User: The target is an IS66 family transposase from Segatella copri: MADIHIDIERMIMHSNYLLEVDNSSASNGLSDMERKQYLDQIKELVQTVQTLLDANIALGNKQKELQAEADRKIAGLQDQVDKLTGELQARRRKMHGKNNEKQTGDKSVNTGKTKDEEEGGGIHREWM
The starting minibinder is: MEEEQKKQLEEVIDKLIPLIKKMRKEASKEDKMILFLLFKMVWYLIQRFPKNTFDPDFSEDFFEKFIKAWKEFYPDLKDKYYKEK

In silico complex, binder last:
């Protein structure tokens, strides 16, 4: 990554230098006008390449940000799951340790009424 | 977004290839060095996309052209760069 930025800066510097140097002159098979046109086209392409590189870096940074946000949401959900799981386990322990008390406070009414019906009638399960 | 960047890179390549062909025979060694560096950067950008972003034939065609340009321009860059000493 750092290498590509350095290469882009070098290309810009070299292009500007070549446009400013009257030259080295002799070696070109191109007219001055044609050479200037080609160097200008190269500058345009270098600018486009720089834009694409910056966009690629920005996309990678955005992906890292989105991943970090997702990780935070997952951690929050895991916390909620852990809390609910602990509450559920605590309720199970209370049910095991308090069977007697639960029955005394409940529907201990009805003479000769059948406990069978109450066993068969676990009414509050409809939607689970 | 990734598709738009892919399209822009393909347009750069389409413009770059004619410049390479024209300047390879007519430009000075210094101008050719700039073209080679630009070619190197385009090749680098292609590799930054996911591997299957470009058609395999497209990627191999560009890589082949890059290697060919490397062989033609590398002696000039190498001599200029190393003979400085």
């Amino acid at each position: 990554m750092a290498d590509i930025h350095i290469d882009i800066e070098r290309m810009i510097m070299h292009s500007n230098y070549l446009l400013e140097v009257d030259n080295s002159s002799a070696s070109n098979g191109l007219s001055d006008m044609e050479r200037k046109q080609y160097l200008d086209q190269i500058k345009e392409l270098v600018q486009t390449v720089q834009t694409l590189l910056d966009a690629n870096i920005a996309l990678g940074n955005k992906q890292k940000e989105l991943q970090a946000e997702a990780d935070r949401k997952i951690a929050g959900l895991q916390d909620q799951v852990d809390k609910l799981t602990g509450e559920l386990q605590a309720r199970r322990r209370k049910m095991h340790g308090k069977n007697n008390e639960k029955q005394t406070g409940d529907k201990s009414v009805n003479t000769g009424k059948t406990k069978d019906e109450e066993e068969g009638g676990g009414i509050h399960r409809e939607w689970m | 977004m990734e598709e738009e960047q892919k399209k822009q890179l393909e347009e750069v390549i389409d413009k770059l290839i004619p410049l390479i062909k024209k300047m390879r025979k007519e430009a000075s060694k210094e101008d050719k060095m700039i073209l080679f560096l630009l070619f190197k950067m385009v090749w680098y950008l292609i590799q930054r996309f996911p591997k299957n972003t470009f058609d395999p034939d497209f990627s191999e065609d560009f890589f082949e052209k890059f290697i060919k340009a490397w062989k033609e321009f590398y002696p000039d860059l190498k001599d200029k760069y190393y003979k400085e000493k």
What is the site like?

Advisor: It is mostly helical, spanning target residues Asp3 to Leu19 and Arg35 to Leu59, with a loop between them. Leucines and isoleucines are interspersed with polar and charged groups. None of these binders has been made or tested, so all structures and binding effects are predictions.

User: Is K15Q/L38V/Y44M likely to harm binding?

Advisor: Yes, it is predicted to be harmful. The changes remove a charge from the binder's first helix and shrink two side chains in its second. Neither the starting design nor this variant docks reliably, so contacts cannot explain the drop.

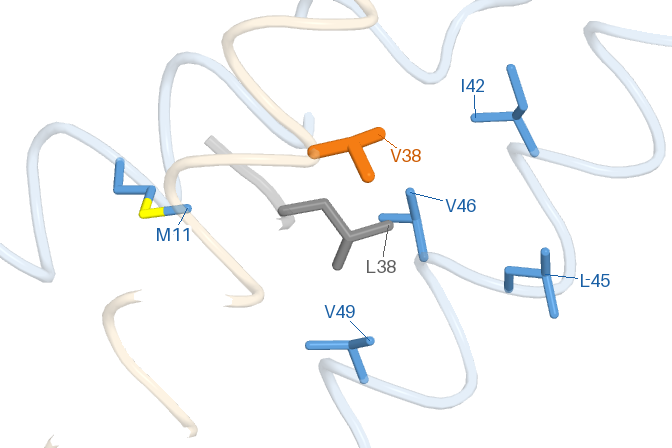
L38V near target Ile42, Leu45 and Val46, with the old side chain gray, the new one orange and target residues blue. These views use one predicted model apiece and draw its polar contacts as dashes; a bond that most other predictions lack is treated as absent in the text.

User: Is it correct that S28Y outperforms the starting design?

Advisor: No, it is predicted to underperform. A bulky aromatic replaces a small serine in a binder loop, and the placement on the target remains uncertain.

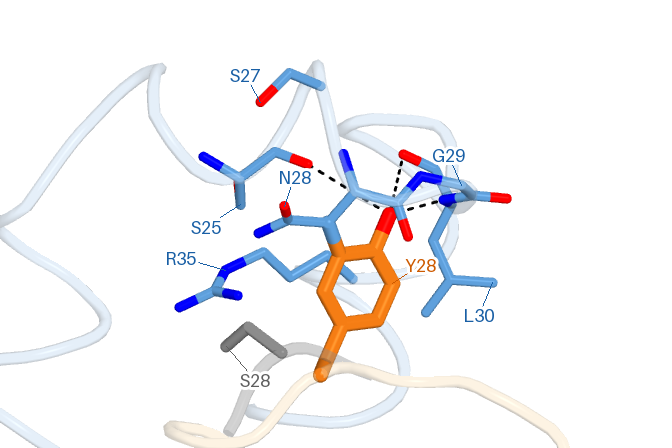
S28Y near target Asn28, Gly29 and Leu30.

User: Does E30Q/L38F bind more tightly than the starting design?

Advisor: No, less tightly in the prediction. Removing a negative charge and enlarging a leucine, both in the binder's second helix, yields no dependable binding mode to interpret.

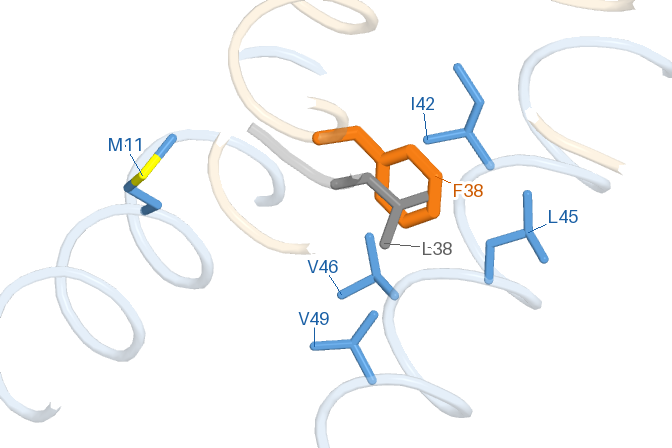
L38F near target Met11, Ile42 and Val46.

User: Does E26K/R48Q bring about stronger binding?

Advisor: Yes, stronger binding is predicted, and this becomes the current lead. A defined pose emerges. Binder Lys26, late in the first helix, rests against target Gly29 and Leu30 and forms a backbone-to-backbone hydrogen bond with Gly29. Binder Gln48, in the second helix, just grazes target Asn56. That hydrogen bond does not itself require lysine, and either change could be responsible.

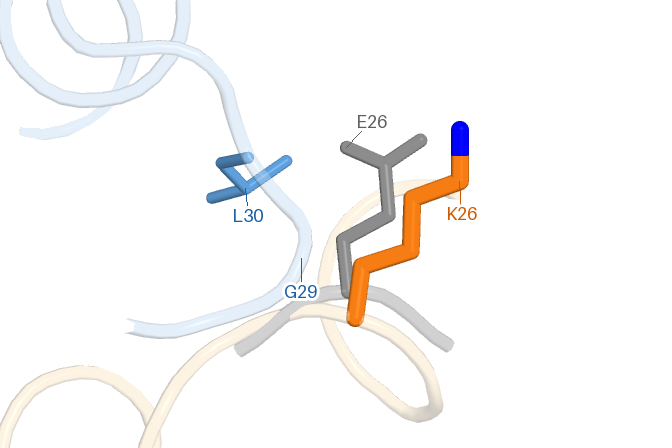
E26K beside target Gly29 and Leu30, with the old binder laid onto the new pose.

User: Would one anticipate L9V/L35I/L45Y binding less well than the current lead?

Advisor: Yes, much weaker binding is predicted. In the lead, binder Leu9 brushes target Leu52, binder Leu35 meets target Ile42, and binder Leu45 sits against target Val49, Leu52 and Leu53. The variant has no reliable pose. Valine and isoleucine suit helices less than leucine does, and tyrosine brings bulk and a hydroxyl to a greasy patch, so any of them could contribute.

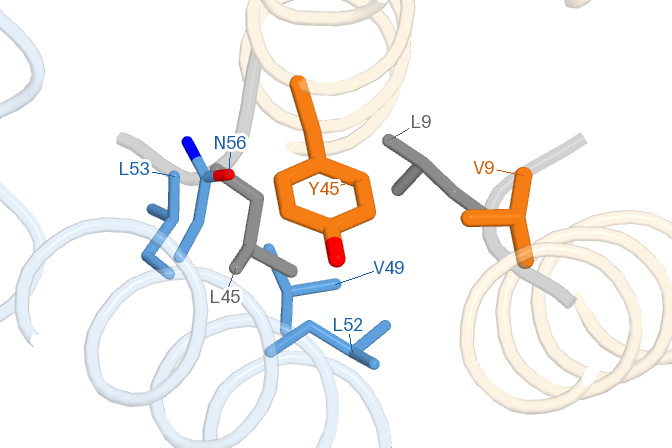
L45Y and L9V near target Val49, Leu52 and Leu53.

User: Is W43Y worth synthesizing for tighter binding?

Advisor: Probably not, as predicted binding is about unchanged. In the binder's second helix, Trp43 touches target His5 and Ile8, whereas tyrosine touches Ile8, Glu9 and Ile12. Binder Met33 loses target Leu19. Either aromatic seems acceptable, and the lead keeps tryptophan.

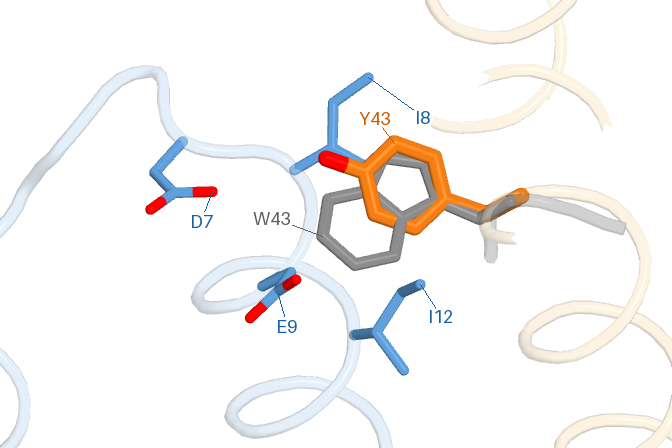
W43Y near target Ile8, Glu9 and Ile12, with the old binder laid onto the new pose.

User: Is K26N/Y44D likely to be harmful?

Advisor: Yes, it is expected to be harmful. Binder Lys26 lay against the target loop and binder Tyr44 against target Leu53, but the variant's docking is uncertain. Aspartate is a poor partner for leucine and asparagine has less reach than lysine, though their effects cannot be separated.

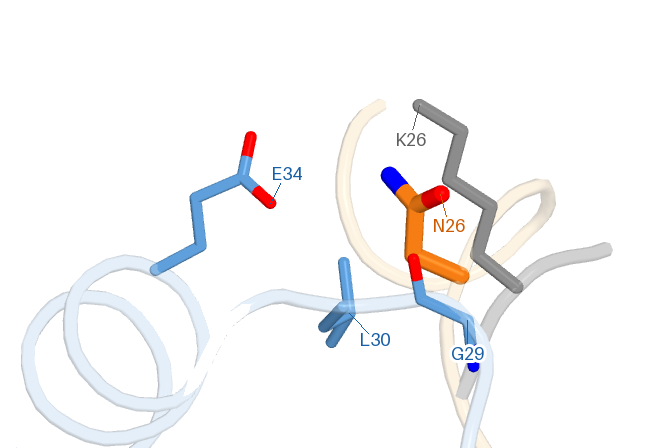
K26N near target Gly29 and Leu30, with the variant laid onto the earlier design's pose.

User: Is it correct that A27M/D31L/I67M outperforms the current lead?

Advisor: No, predicted performance is on par, and the lead stays. Binder position 31, in the second helix, trades a salt bridge with target Arg35 for nonpolar contact with target Leu39. Neither methionine holds steady contact, whereas the binder's loop Ala27 skimmed target Asn28 and Leu30, and its fourth-helix Ile67 touched target Ile4. Other packing is lost too, which the new leucine may offset.

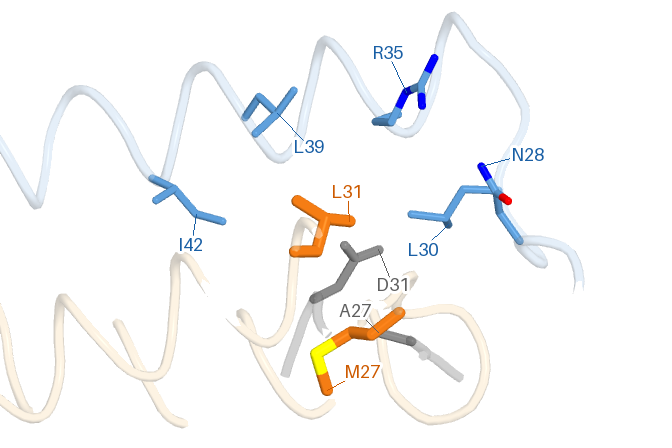
D31L and A27M near target Leu30, Arg35 and Leu39.

User: Does E30R bind more tightly than the current lead?

Advisor: Yes, far more tightly in the prediction, and it becomes the lead. Binder Glu30 had no lasting contact. Arginine lies against target Leu18 and hydrogen-bonds to its backbone, despite the like charge of target Arg35 nearby. Its length and hydrogen-bond donors plausibly suit this helix end.

The pose also shifts. Binder Gln5, Ser28 and Ile34 gain contacts with target Ala55, Asn28 and Leu18 respectively, while binder Val12, Met33 and Phe36 lose some packing. The benefit may therefore extend beyond the arginine itself.

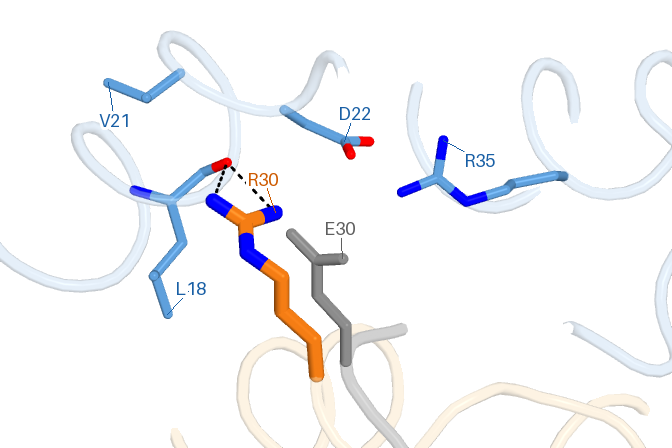
E30R near target Leu18, Asp22 and Arg35, with the old binder laid onto the new pose.

User: Does L45F/Q48N bring about stronger binding?

Advisor: No, predicted binding weakens sharply. Binder Phe45 keeps leucine's contacts with target Ile8 and Leu52 and adds Leu53. Binder Asn48 still touches target Ile4 but loses the hydrogen bond to His5 that glutamine makes in the lead's shifted pose. Some loop contacts also disappear. The ring may fit poorly, or the shorter amide may fall short.

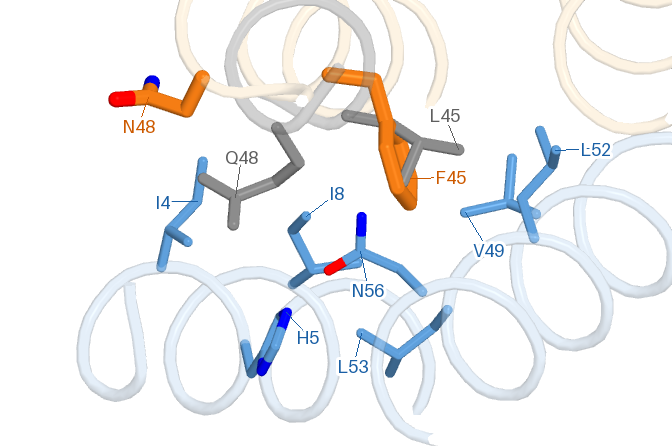
L45F and Q48N near target Ile4, His5, Ile8 and Leu52.

User: Would one anticipate M41V binding less well?

Advisor: Yes, it is predicted to bind much more weakly. Met41, midway along the binder's second helix, nestles among target Met11, Ile12 and Val49. Valine keeps these and adds Ile8 and Leu53. Packing grows around binder Val12, Leu16 and Leu38 but is lost at Ala27, Ser28 and Asp31. A flexible methionine may fill the site better than a short, branched side chain. Touching more residues need not mean a better fit.

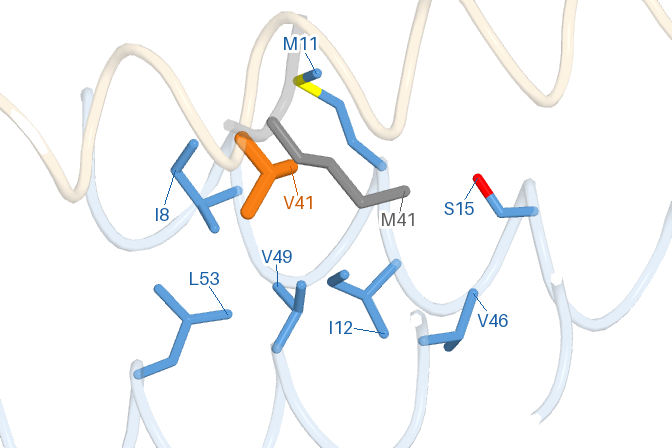
M41V among target Met11, Ile12 and Val49.

User: Is K26D/R30Q/L45Q worth synthesizing?

Advisor: No, it is expected to bind far worse, and it has no dependable pose. The changes alter the binder's contacts with target Gly29 and Leu30, remove the arginine that bonded to target Leu18, and put a polar amide where leucine met target Ile8 and Leu52. Each is a plausible cause.

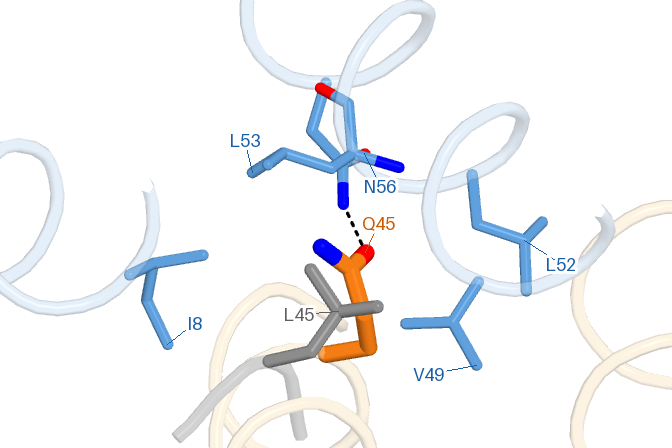
L45Q near target Ile8, Val49 and Leu52.

User: Is K15Y/K26L/L45I likely to be harmful?

Advisor: Yes, it is predicted to be very harmful. Binder Lys15 had leaned on target Leu45, binder Lys26 on the target loop, and binder Leu45 on target Ile8 and Leu52. The variant no longer settles into a clear position. Isoleucine preserves greasiness while altering shape, but the loss of either lysine could matter as much.

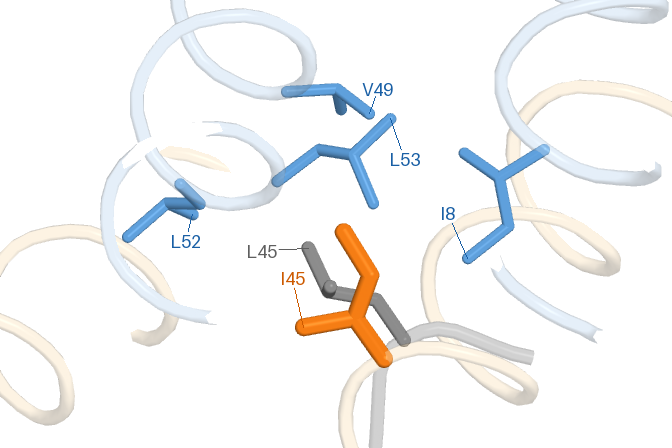
L45I near target Ile8 and Leu52, with the variant laid onto the earlier design's pose.

User: Is it correct that I34L/W43Y outperforms the current lead?

Advisor: No, the two are predicted to be on par, so neither change is kept. Binder Leu34 retains isoleucine's contacts with target Leu18 and Leu19 and adds Ser15 and Ile42, while some binder loop contacts fade. Binder position 43 now has no steady contact with either aromatic. Both swaps appear tolerated.

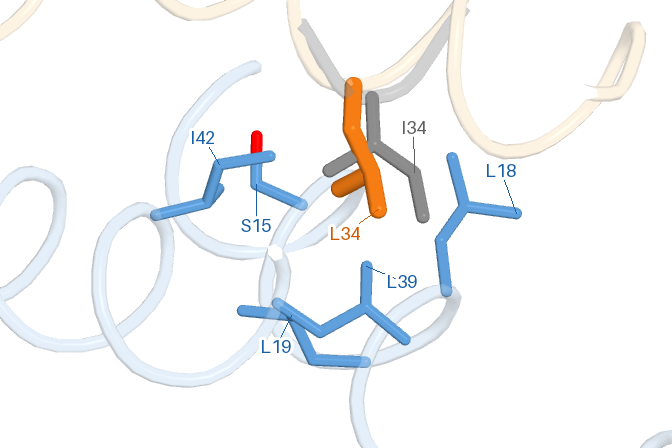
I34L near target Ser15, Leu18, Leu19 and Ile42.

User: Does K26Y/D31P/I34V bind more tightly?

Advisor: No, much less tightly in the prediction, and in a different pose. Binder Tyr26 leaves the target loop for Leu19, and binder Val34 moves from target Leu18 and Leu19 to Ile42. Binder Pro31 touches target Leu30 and Tyr38, giving up aspartate's salt bridge to Arg35 and hydrogen bond to Asn28. Proline could also disturb the helix, but no change is isolated.

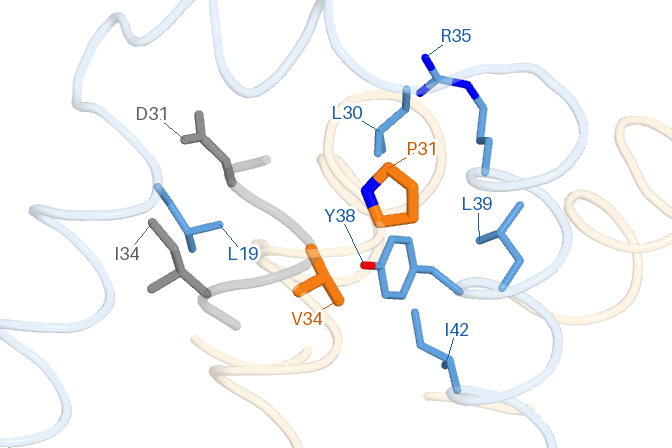
D31P and I34V near target Leu30, Tyr38 and Ile42, with the old binder laid onto the new pose.

User: Does N52L bring about stronger binding?

Advisor: No, predicted binding roughly matches the lead, which stays. This position in the binder's third helix makes no steady contact with either side chain. Nearby binder Phe49 gains contact with target Asn56, without evident benefit.

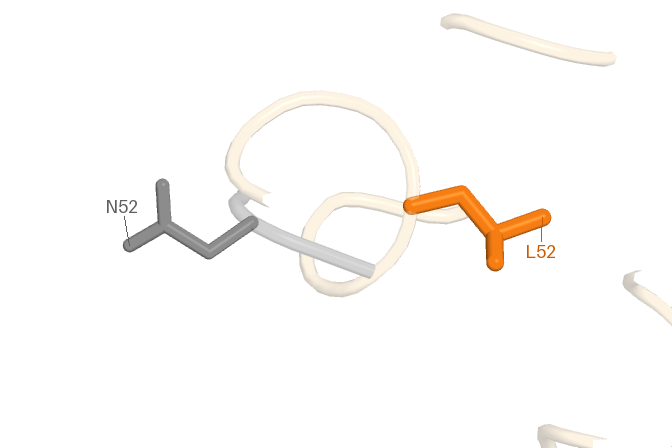
N52L, with the old binder laid onto the new pose and no target residue close enough to draw.

User: Would one anticipate L9F/N52L/W70K binding less well?

Advisor: No, better binding is expected, and all these changes are kept. Binder Phe9 meets target Leu52 as leucine did, offering a broader nonpolar face. Binder positions 52 and 70 stay out of steady contact. Binder Gln8, Leu16 and Met33 gain packing on target Thr48, Leu45 and Leu18 respectively, while binder Ala27 and Ser28 lose contacts. N52L was neutral alone, which points to L9F, W70K or the combination.

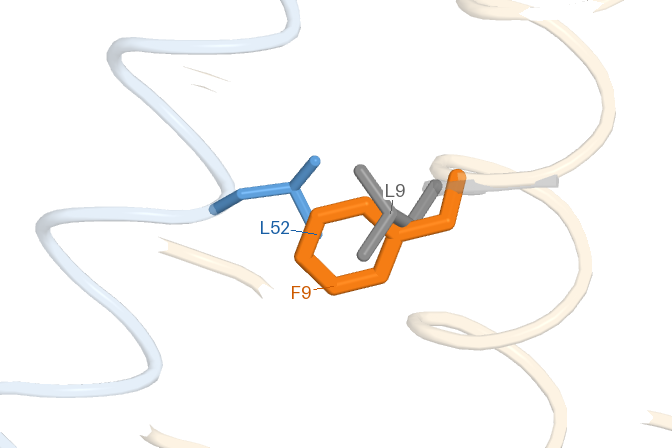
L9F beside target Leu52.

User: Which design is best overall?

Advisor: That one, carrying L9F/E26K/E30R/R48Q/N52L/W70K. It is predicted to bind far better than the start, with a well-defined interface: MEEEQKKQFEEVIDKLIPLIKKMRKKASKRDKMILFLLFKMVWYLIQQFPKLTFDPDFSEDFFEKFIKAKKEFYPDLKDKYYKEK

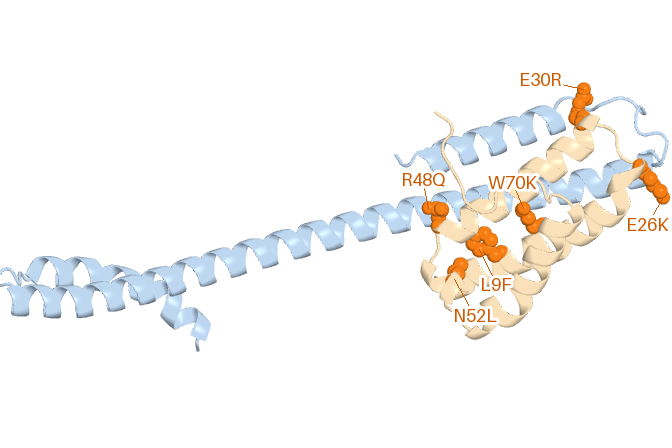
The final complex, with the target pale blue, the binder pale orange and side chains that differ from the start as orange spheres.

User: What does this target want from a binder?

Advisor: The predictions favor two helices presenting nonpolar side chains. Binder Met41 fits among target Ile8, Met11, Ile12 and Val49, and binder Leu45 covers target Ile8, Leu52 and Leu53. Binder Phe9, Val12, Leu35 and Leu38 extend that surface, and isoleucine or leucine at 34 suits target Leu18 and Leu19.

At the edges, the clearest preference is for binder Arg30 by target Leu18. The best design also has Lys26 at the target loop, Gln48 by target Ile4 and Asn56, and Tyr81 and Lys83 engaging target Asp3, though none is tested singly. Binder Asp31 pairs with target Arg35, but appeared replaceable by leucine in an earlier lead.

The predictions argue against valine at binder position 41 or a return to glutamate at 30. Every variant replacing binder Lys26 or Leu45 also fares worse, always alongside other changes, so both are best retained.